Q: The target is acyl carrier protein from Acetobacter: MNSELISKKLIRVFCEAFPSLTKESAPDATIDNTPGWDSLATLTLFTLIEERMGIKIGYDSLTTVKSFSDIKKEIEKEVK

The starting design is a 92-residue minibinder: SNPNESPFLRKLSPRFKQLIKNLGLIMFEKVKKIWKKEGKNPDDATAEDAFKYFKKKAKEYSKKHPDRKIIRELKSALDKMSLDDFIFLLNQ

How does it sit?

A: The binder's second helix lies against target Ser39, Leu43, Lys56, Tyr59, Leu62 and Thr63. Its third helix meets target Leu40, while a loop and the fourth helix reach target Thr44 and Thr47. Every structure and outcome here is computed, and nothing is measured.

Q: If the binder carries Tyr61Phe, does binding suffer?

A: Yes, predicted binding suffers. In helix 3, binder Tyr61 rests against target Leu40 and hydrogen-bonds to the backbone of target Ala41. Phenylalanine keeps the Leu40 contact but lacks the hydroxyl for that bond, which probably explains the loss.

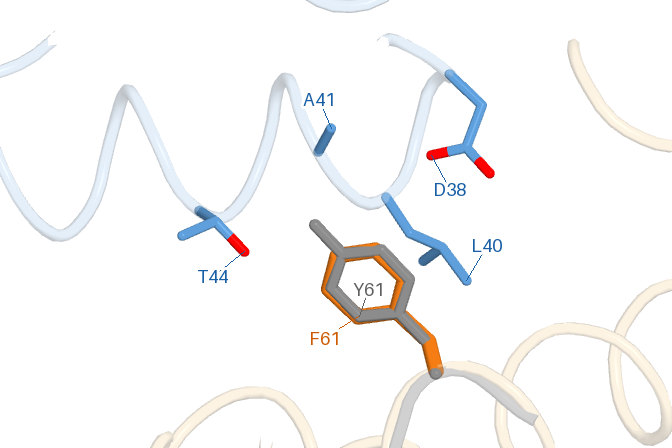
Tyr61Phe is shown with the old side chain gray, the new one orange, and target Asp38, Leu40, Ala41 and Thr44 blue. Throughout, dashed lines are the polar contacts of just the one model drawn; a bond that most other predictions lack is treated as absent in the text.

Q: If we make Arg15Phe, do we lose affinity?

A: Yes, predicted affinity falls sharply. Binder Arg15, in helix 2, lies along target Lys56, despite their like charges, and hydrogen-bonds to target Tyr59 and the Ile57 backbone. The mutant cannot be placed reliably, perhaps because a rigid, nonpolar ring cannot supply those bonds.

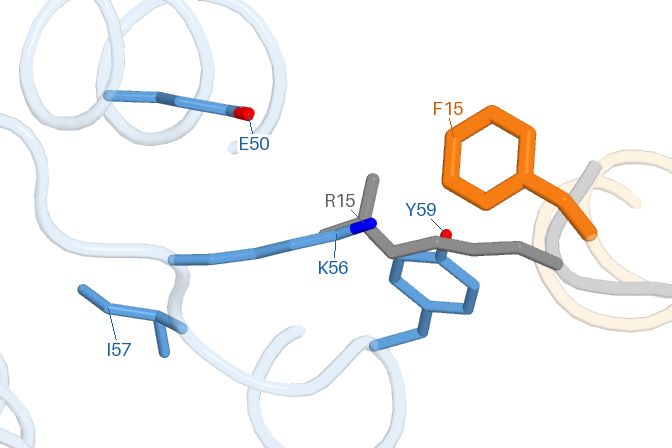
Arg15Phe is shown with target Glu50, Lys56, Ile57 and Tyr59.

Q: Would the Ala58Val mutant lose its grip?

A: No, its modelled grip tightens, and it becomes the current lead. Alanine in helix 3 only grazes target Leu40, whereas valine settles against it. The added hydrophobic contact seems to outweigh the loss of binder Tyr61's bond to target Ala41.

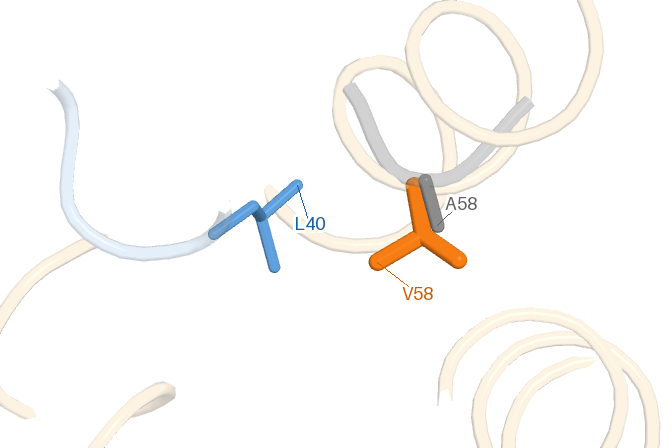
Ala58Val is shown beside target Leu40.

Q: Is Leu23Tyr an upgrade?

A: No, it is a large predicted downgrade. Binder Leu23, in helix 2, nestles against target Ser39 and Leu62. With tyrosine, no dependable binding arrangement emerges, suggesting that the ring is too bulky here.

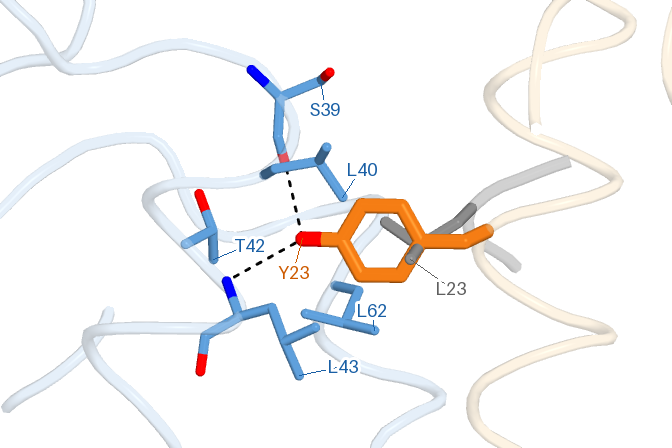
Leu23Tyr is shown with target Ser39, Leu40, Leu43 and Leu62.

Q: What happens to predicted affinity with Leu19Arg?

A: It drops steeply. Binder Leu19, also in helix 2, touches target Leu43 and Tyr59. The mutant's position on the target is uncertain, plausibly because this hydrophobic patch accommodates a long, charged side chain poorly.

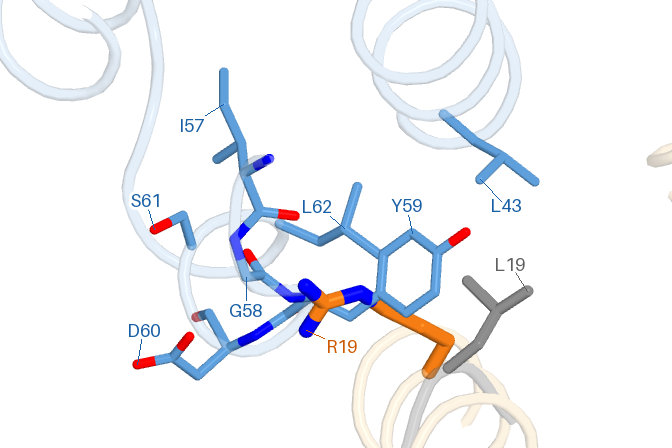
Leu19Arg is laid onto the earlier design's pose, near target Leu43, Tyr59 and Leu62.

Q: Is the Arg15Gly mutant a stronger binder than the current lead?

A: No, it is predicted to be weaker. Glycine gives up contact with target Lys56 and the bond to the Ile57 backbone, and only brushes Tyr59. Binder Asn22 gains a bond to the target Tyr59 backbone, apparently too little to compensate.

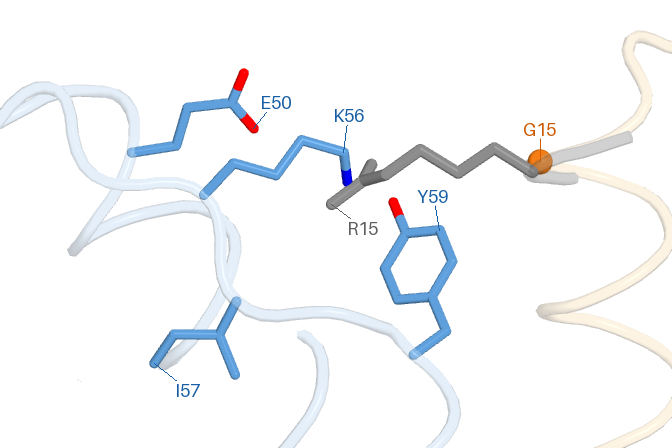
Arg15Gly is shown with target Glu50, Lys56, Ile57 and Tyr59.

Q: Would binding suffer with Lys57Ile?

A: Yes, predicted binding suffers badly. Both side chains at this helix 3 position merely skim target Leu40, and binder Arg15 is no longer close to the like charge of target Lys56. These contacts do not explain the loss.

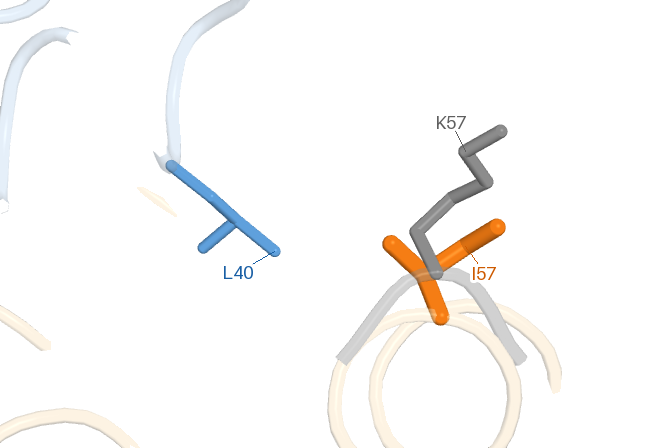
Lys57Ile is shown beside target Leu40.

Q: Does Leu19Glu cost us affinity?

A: Yes, computed affinity falls a long way. Glutamate still touches target Leu43 and Tyr59, but binder Leu23 and Ile26 lose target Leu62, and binder Tyr61 loses a bond to target Thr44. Burying a charge probably costs more than contacts gained elsewhere repay.

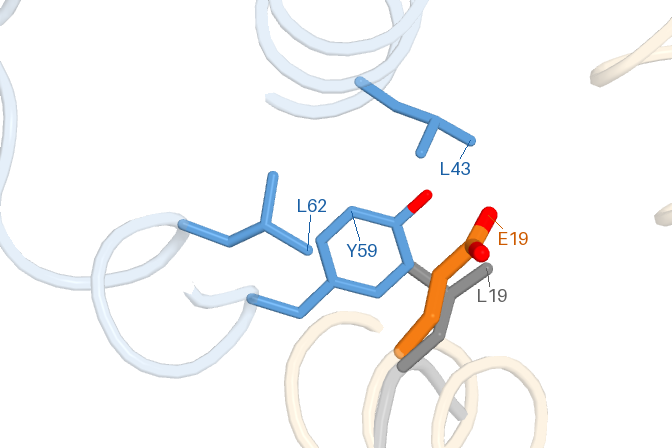
Leu19Glu is shown with target Leu43, Tyr59 and Leu62.

Q: Would Arg15Thr loosen the binder's grip?

A: Yes, the modelled grip loosens. Threonine stays against target Tyr59 but loses Lys56 and the bond to the Ile57 backbone. It can form hydrogen bonds, but seems too short to make this one.

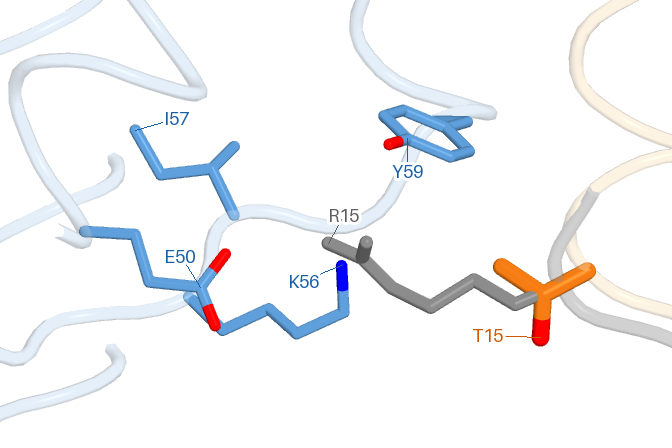
Arg15Thr is shown with target Glu50, Lys56, Ile57 and Tyr59.

Q: Does Leu19Ala count as an upgrade?

A: Yes, it is a predicted upgrade, and joins Ala58Val in the current lead. Alanine keeps target Tyr59 and gives up Leu43. Binder Gln18 now meets target Asp60, binder Asn22 bonds to the target Tyr59 backbone, and binder Ile70 reaches target Thr47, though binder Ile26 loses target Leu62. A smaller side chain may let the helix seat better.

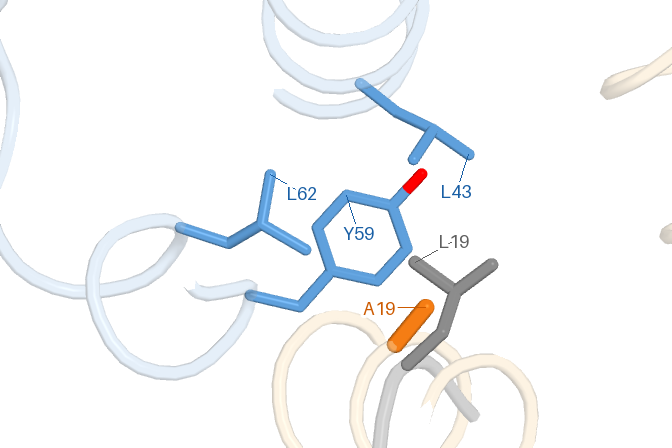
Leu19Ala is shown with target Leu43, Tyr59 and Leu62.

Q: How does predicted affinity respond to Trp35Phe?

A: It holds about steady, and the change is not kept. Neither ring at this helix 2 position makes lasting contact with the target, which is likely why the swap matters little.

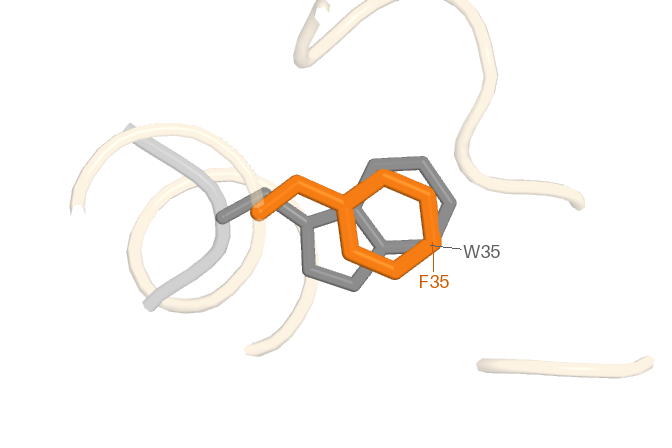
Trp35Phe is shown with no target residue near enough to draw.

Q: Does the Arg68Met mutant bind more strongly than the current lead?

A: No, it is predicted to be far weaker. Binder Arg68 reaches from a loop to target Thr44, and with methionine the complex has no trustworthy arrangement. Arginine's charge or reach may matter, but that contact alone does not explain so large an effect.

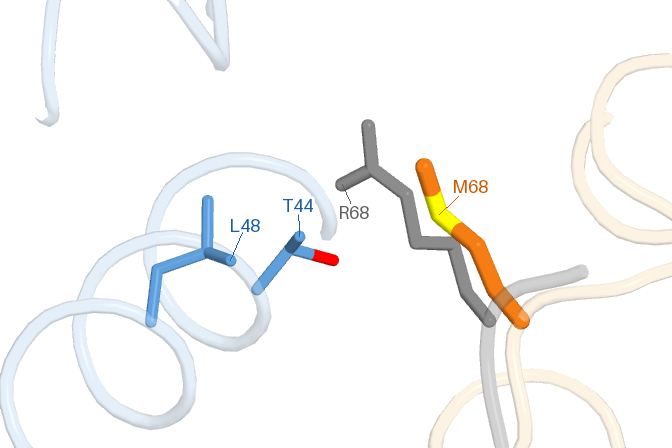
Arg68Met is laid onto the earlier design's pose, near target Thr44 and Leu48.

Q: If we make Leu23Pro, does binding suffer?

A: Yes, modelled binding suffers greatly. In the current lead, binder Leu23 spans target Ser39, Leu40 and Leu62. Proline retains only Leu62, and binder Gln18 loses target Asp60. Lacking a backbone amide hydrogen, proline may also distort helix 2.

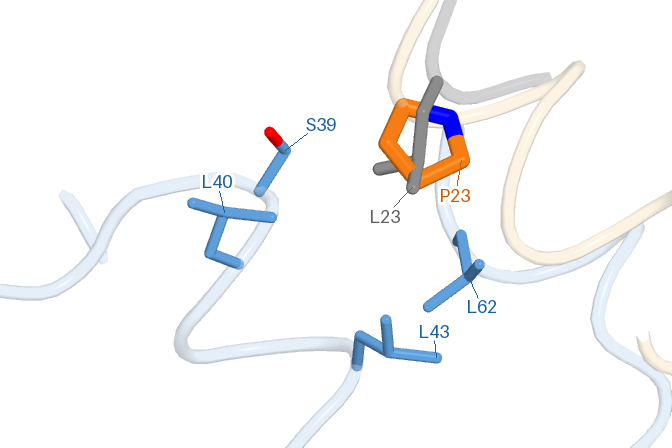
Leu23Pro is shown with target Ser39, Leu40, Leu43 and Leu62.

Q: Do we lose affinity with Asn22Ser?

A: No, we gain predicted affinity, and the current lead takes on this change too. Serine, in helix 2, preserves the bond to the target Tyr59 backbone while touching target Leu62 instead of Thr63. Binder Ile26 also regains Leu62. The shorter side chain seems to allow the same bond with a snugger fit.

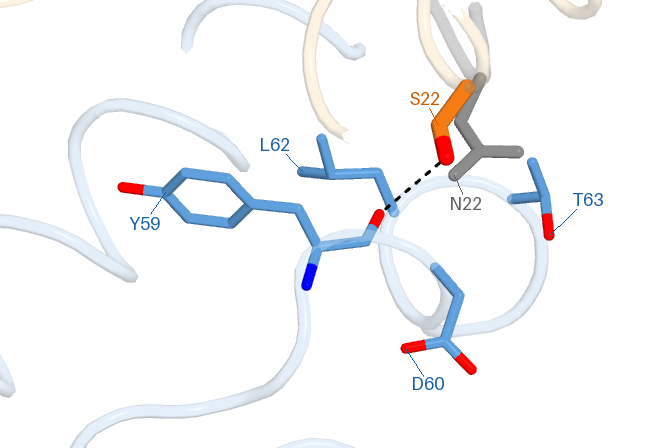
Asn22Ser is shown with target Tyr59, Asp60, Leu62 and Thr63.

Q: Would the Ala19Trp mutant lose grip?

A: Yes, its predicted grip loosens dramatically. Alanine touches only target Tyr59, while tryptophan adds target Leu43, Phe46 and Leu62. However, binder Gln18 loses target Asp60, so the big ring may be wedging the helix out of its preferred seat.

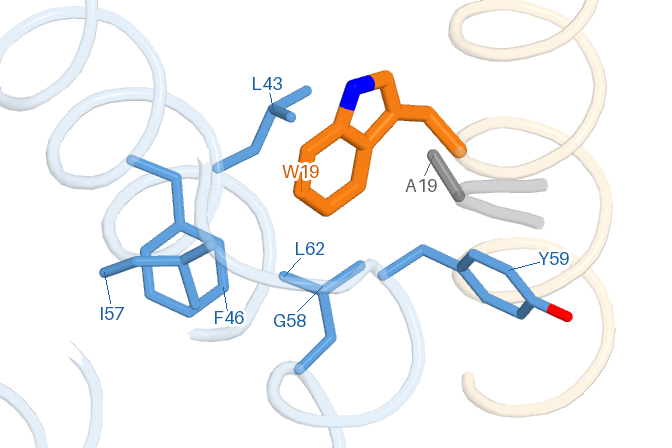
Ala19Trp is shown with target Leu43, Phe46, Tyr59 and Leu62.

Q: Is Leu23Tyr an upgrade on the current lead as it now stands?

A: No, it is again a large predicted downgrade. Tyrosine keeps leucine's partners and bonds to the backbone of target Ser39 and Leu43, but binder Ile26 loses target Ser39 and Leu62. The ring appears to make its bonds at its neighbour's expense.

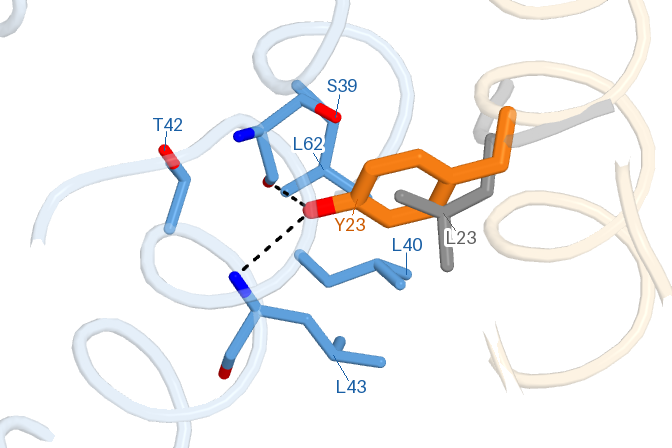
Leu23Tyr is shown with target Ser39, Leu40, Thr42, Leu43 and Leu62.

Q: What does Tyr61Phe do to predicted affinity in this background?

A: It stays about level, and tyrosine is retained. Both rings lie against target Leu40, Ala41 and Thr44, and in the mutant binder Ile71 also meets Leu40. Tyrosine no longer has its bond to Ala41, which may be why removing the hydroxyl now costs little.

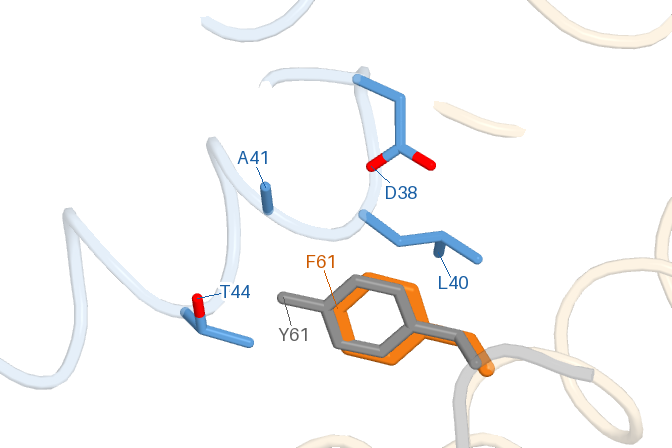
Tyr61Phe is shown with target Asp38, Leu40, Ala41 and Thr44.

Q: Is the Arg15Ala mutant stronger than the current lead?

A: No, its computed binding is weaker. Binder Arg15 now forms a salt bridge with target Glu50, alongside its contact with Lys56 and bonds to Tyr59 and the Ile57 backbone. Alanine merely leans on Tyr59, so the missing polar network is the likely cause.

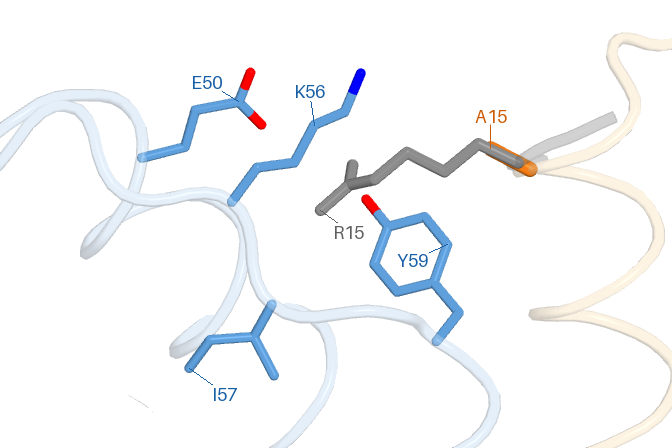
Arg15Ala is shown with target Glu50, Lys56, Ile57 and Tyr59.

Q: Would binding suffer with Ile70Thr?

A: Yes, predicted binding suffers severely. Binder Ile70, in helix 4, covers target Leu43, Thr44 and Thr47. Threonine loses Thr44, although binder Tyr61 gains a bond to it. A smaller, more polar side chain probably covers this surface less well.

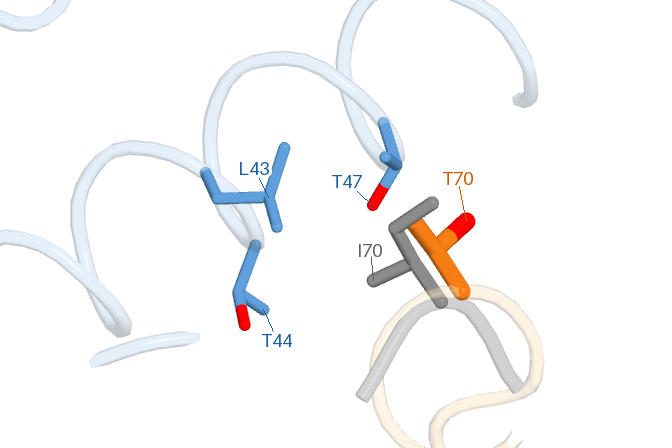
Ile70Thr is shown with target Leu43, Thr44 and Thr47.

Q: Which design comes out best overall?

A: The one carrying Ala58Val, Leu19Ala and Asn22Ser is predicted to bind far better than the start, with a confidently modelled interface. Its sequence is: SNPNESPFLRKLSPRFKQAIKSLGLIMFEKVKKIWKKEGKNPDDATAEDAFKYFKKKVKEYSKKHPDRKIIRELKSALDKMSLDDFIFLLNQ

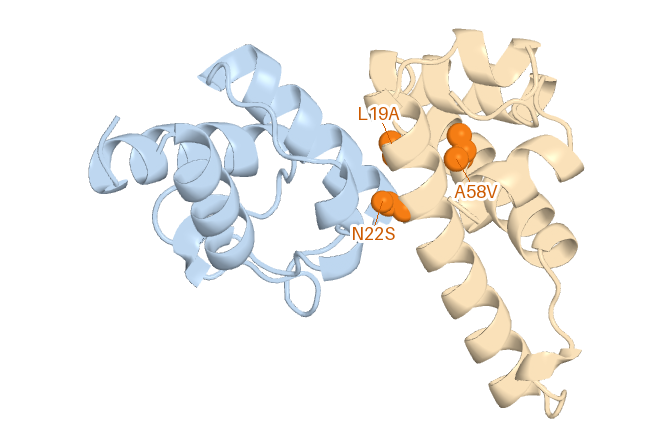
The final complex is shown with the target pale blue, the binder pale orange, and side chains that differ from the start as orange spheres.

Q: What does this target want from a binder?

A: Along binder helix 2, the predictions favor arginine at 15 to reach target Glu50, Ile57 and Tyr59, a small alanine at 19, and serine at 22 to bond to the target Tyr59 backbone. Binder Leu23 and Ile26 supply aliphatic contact with target Ser39 and Leu62.

Elsewhere on the binder, they favor valine at 58 and an aromatic ring at 61 against target Leu40, plus isoleucine at 70 over target Leu43, Thr44 and Thr47. They also favor keeping binder Lys57 and Arg68, for less clear reasons.

They disfavor charge or a bulky ring at binder position 19, tyrosine or proline at 23, threonine at 70, and short or nonpolar replacements at 15. Extra contacts from a larger side chain do not seem to pay when its neighbours lose theirs.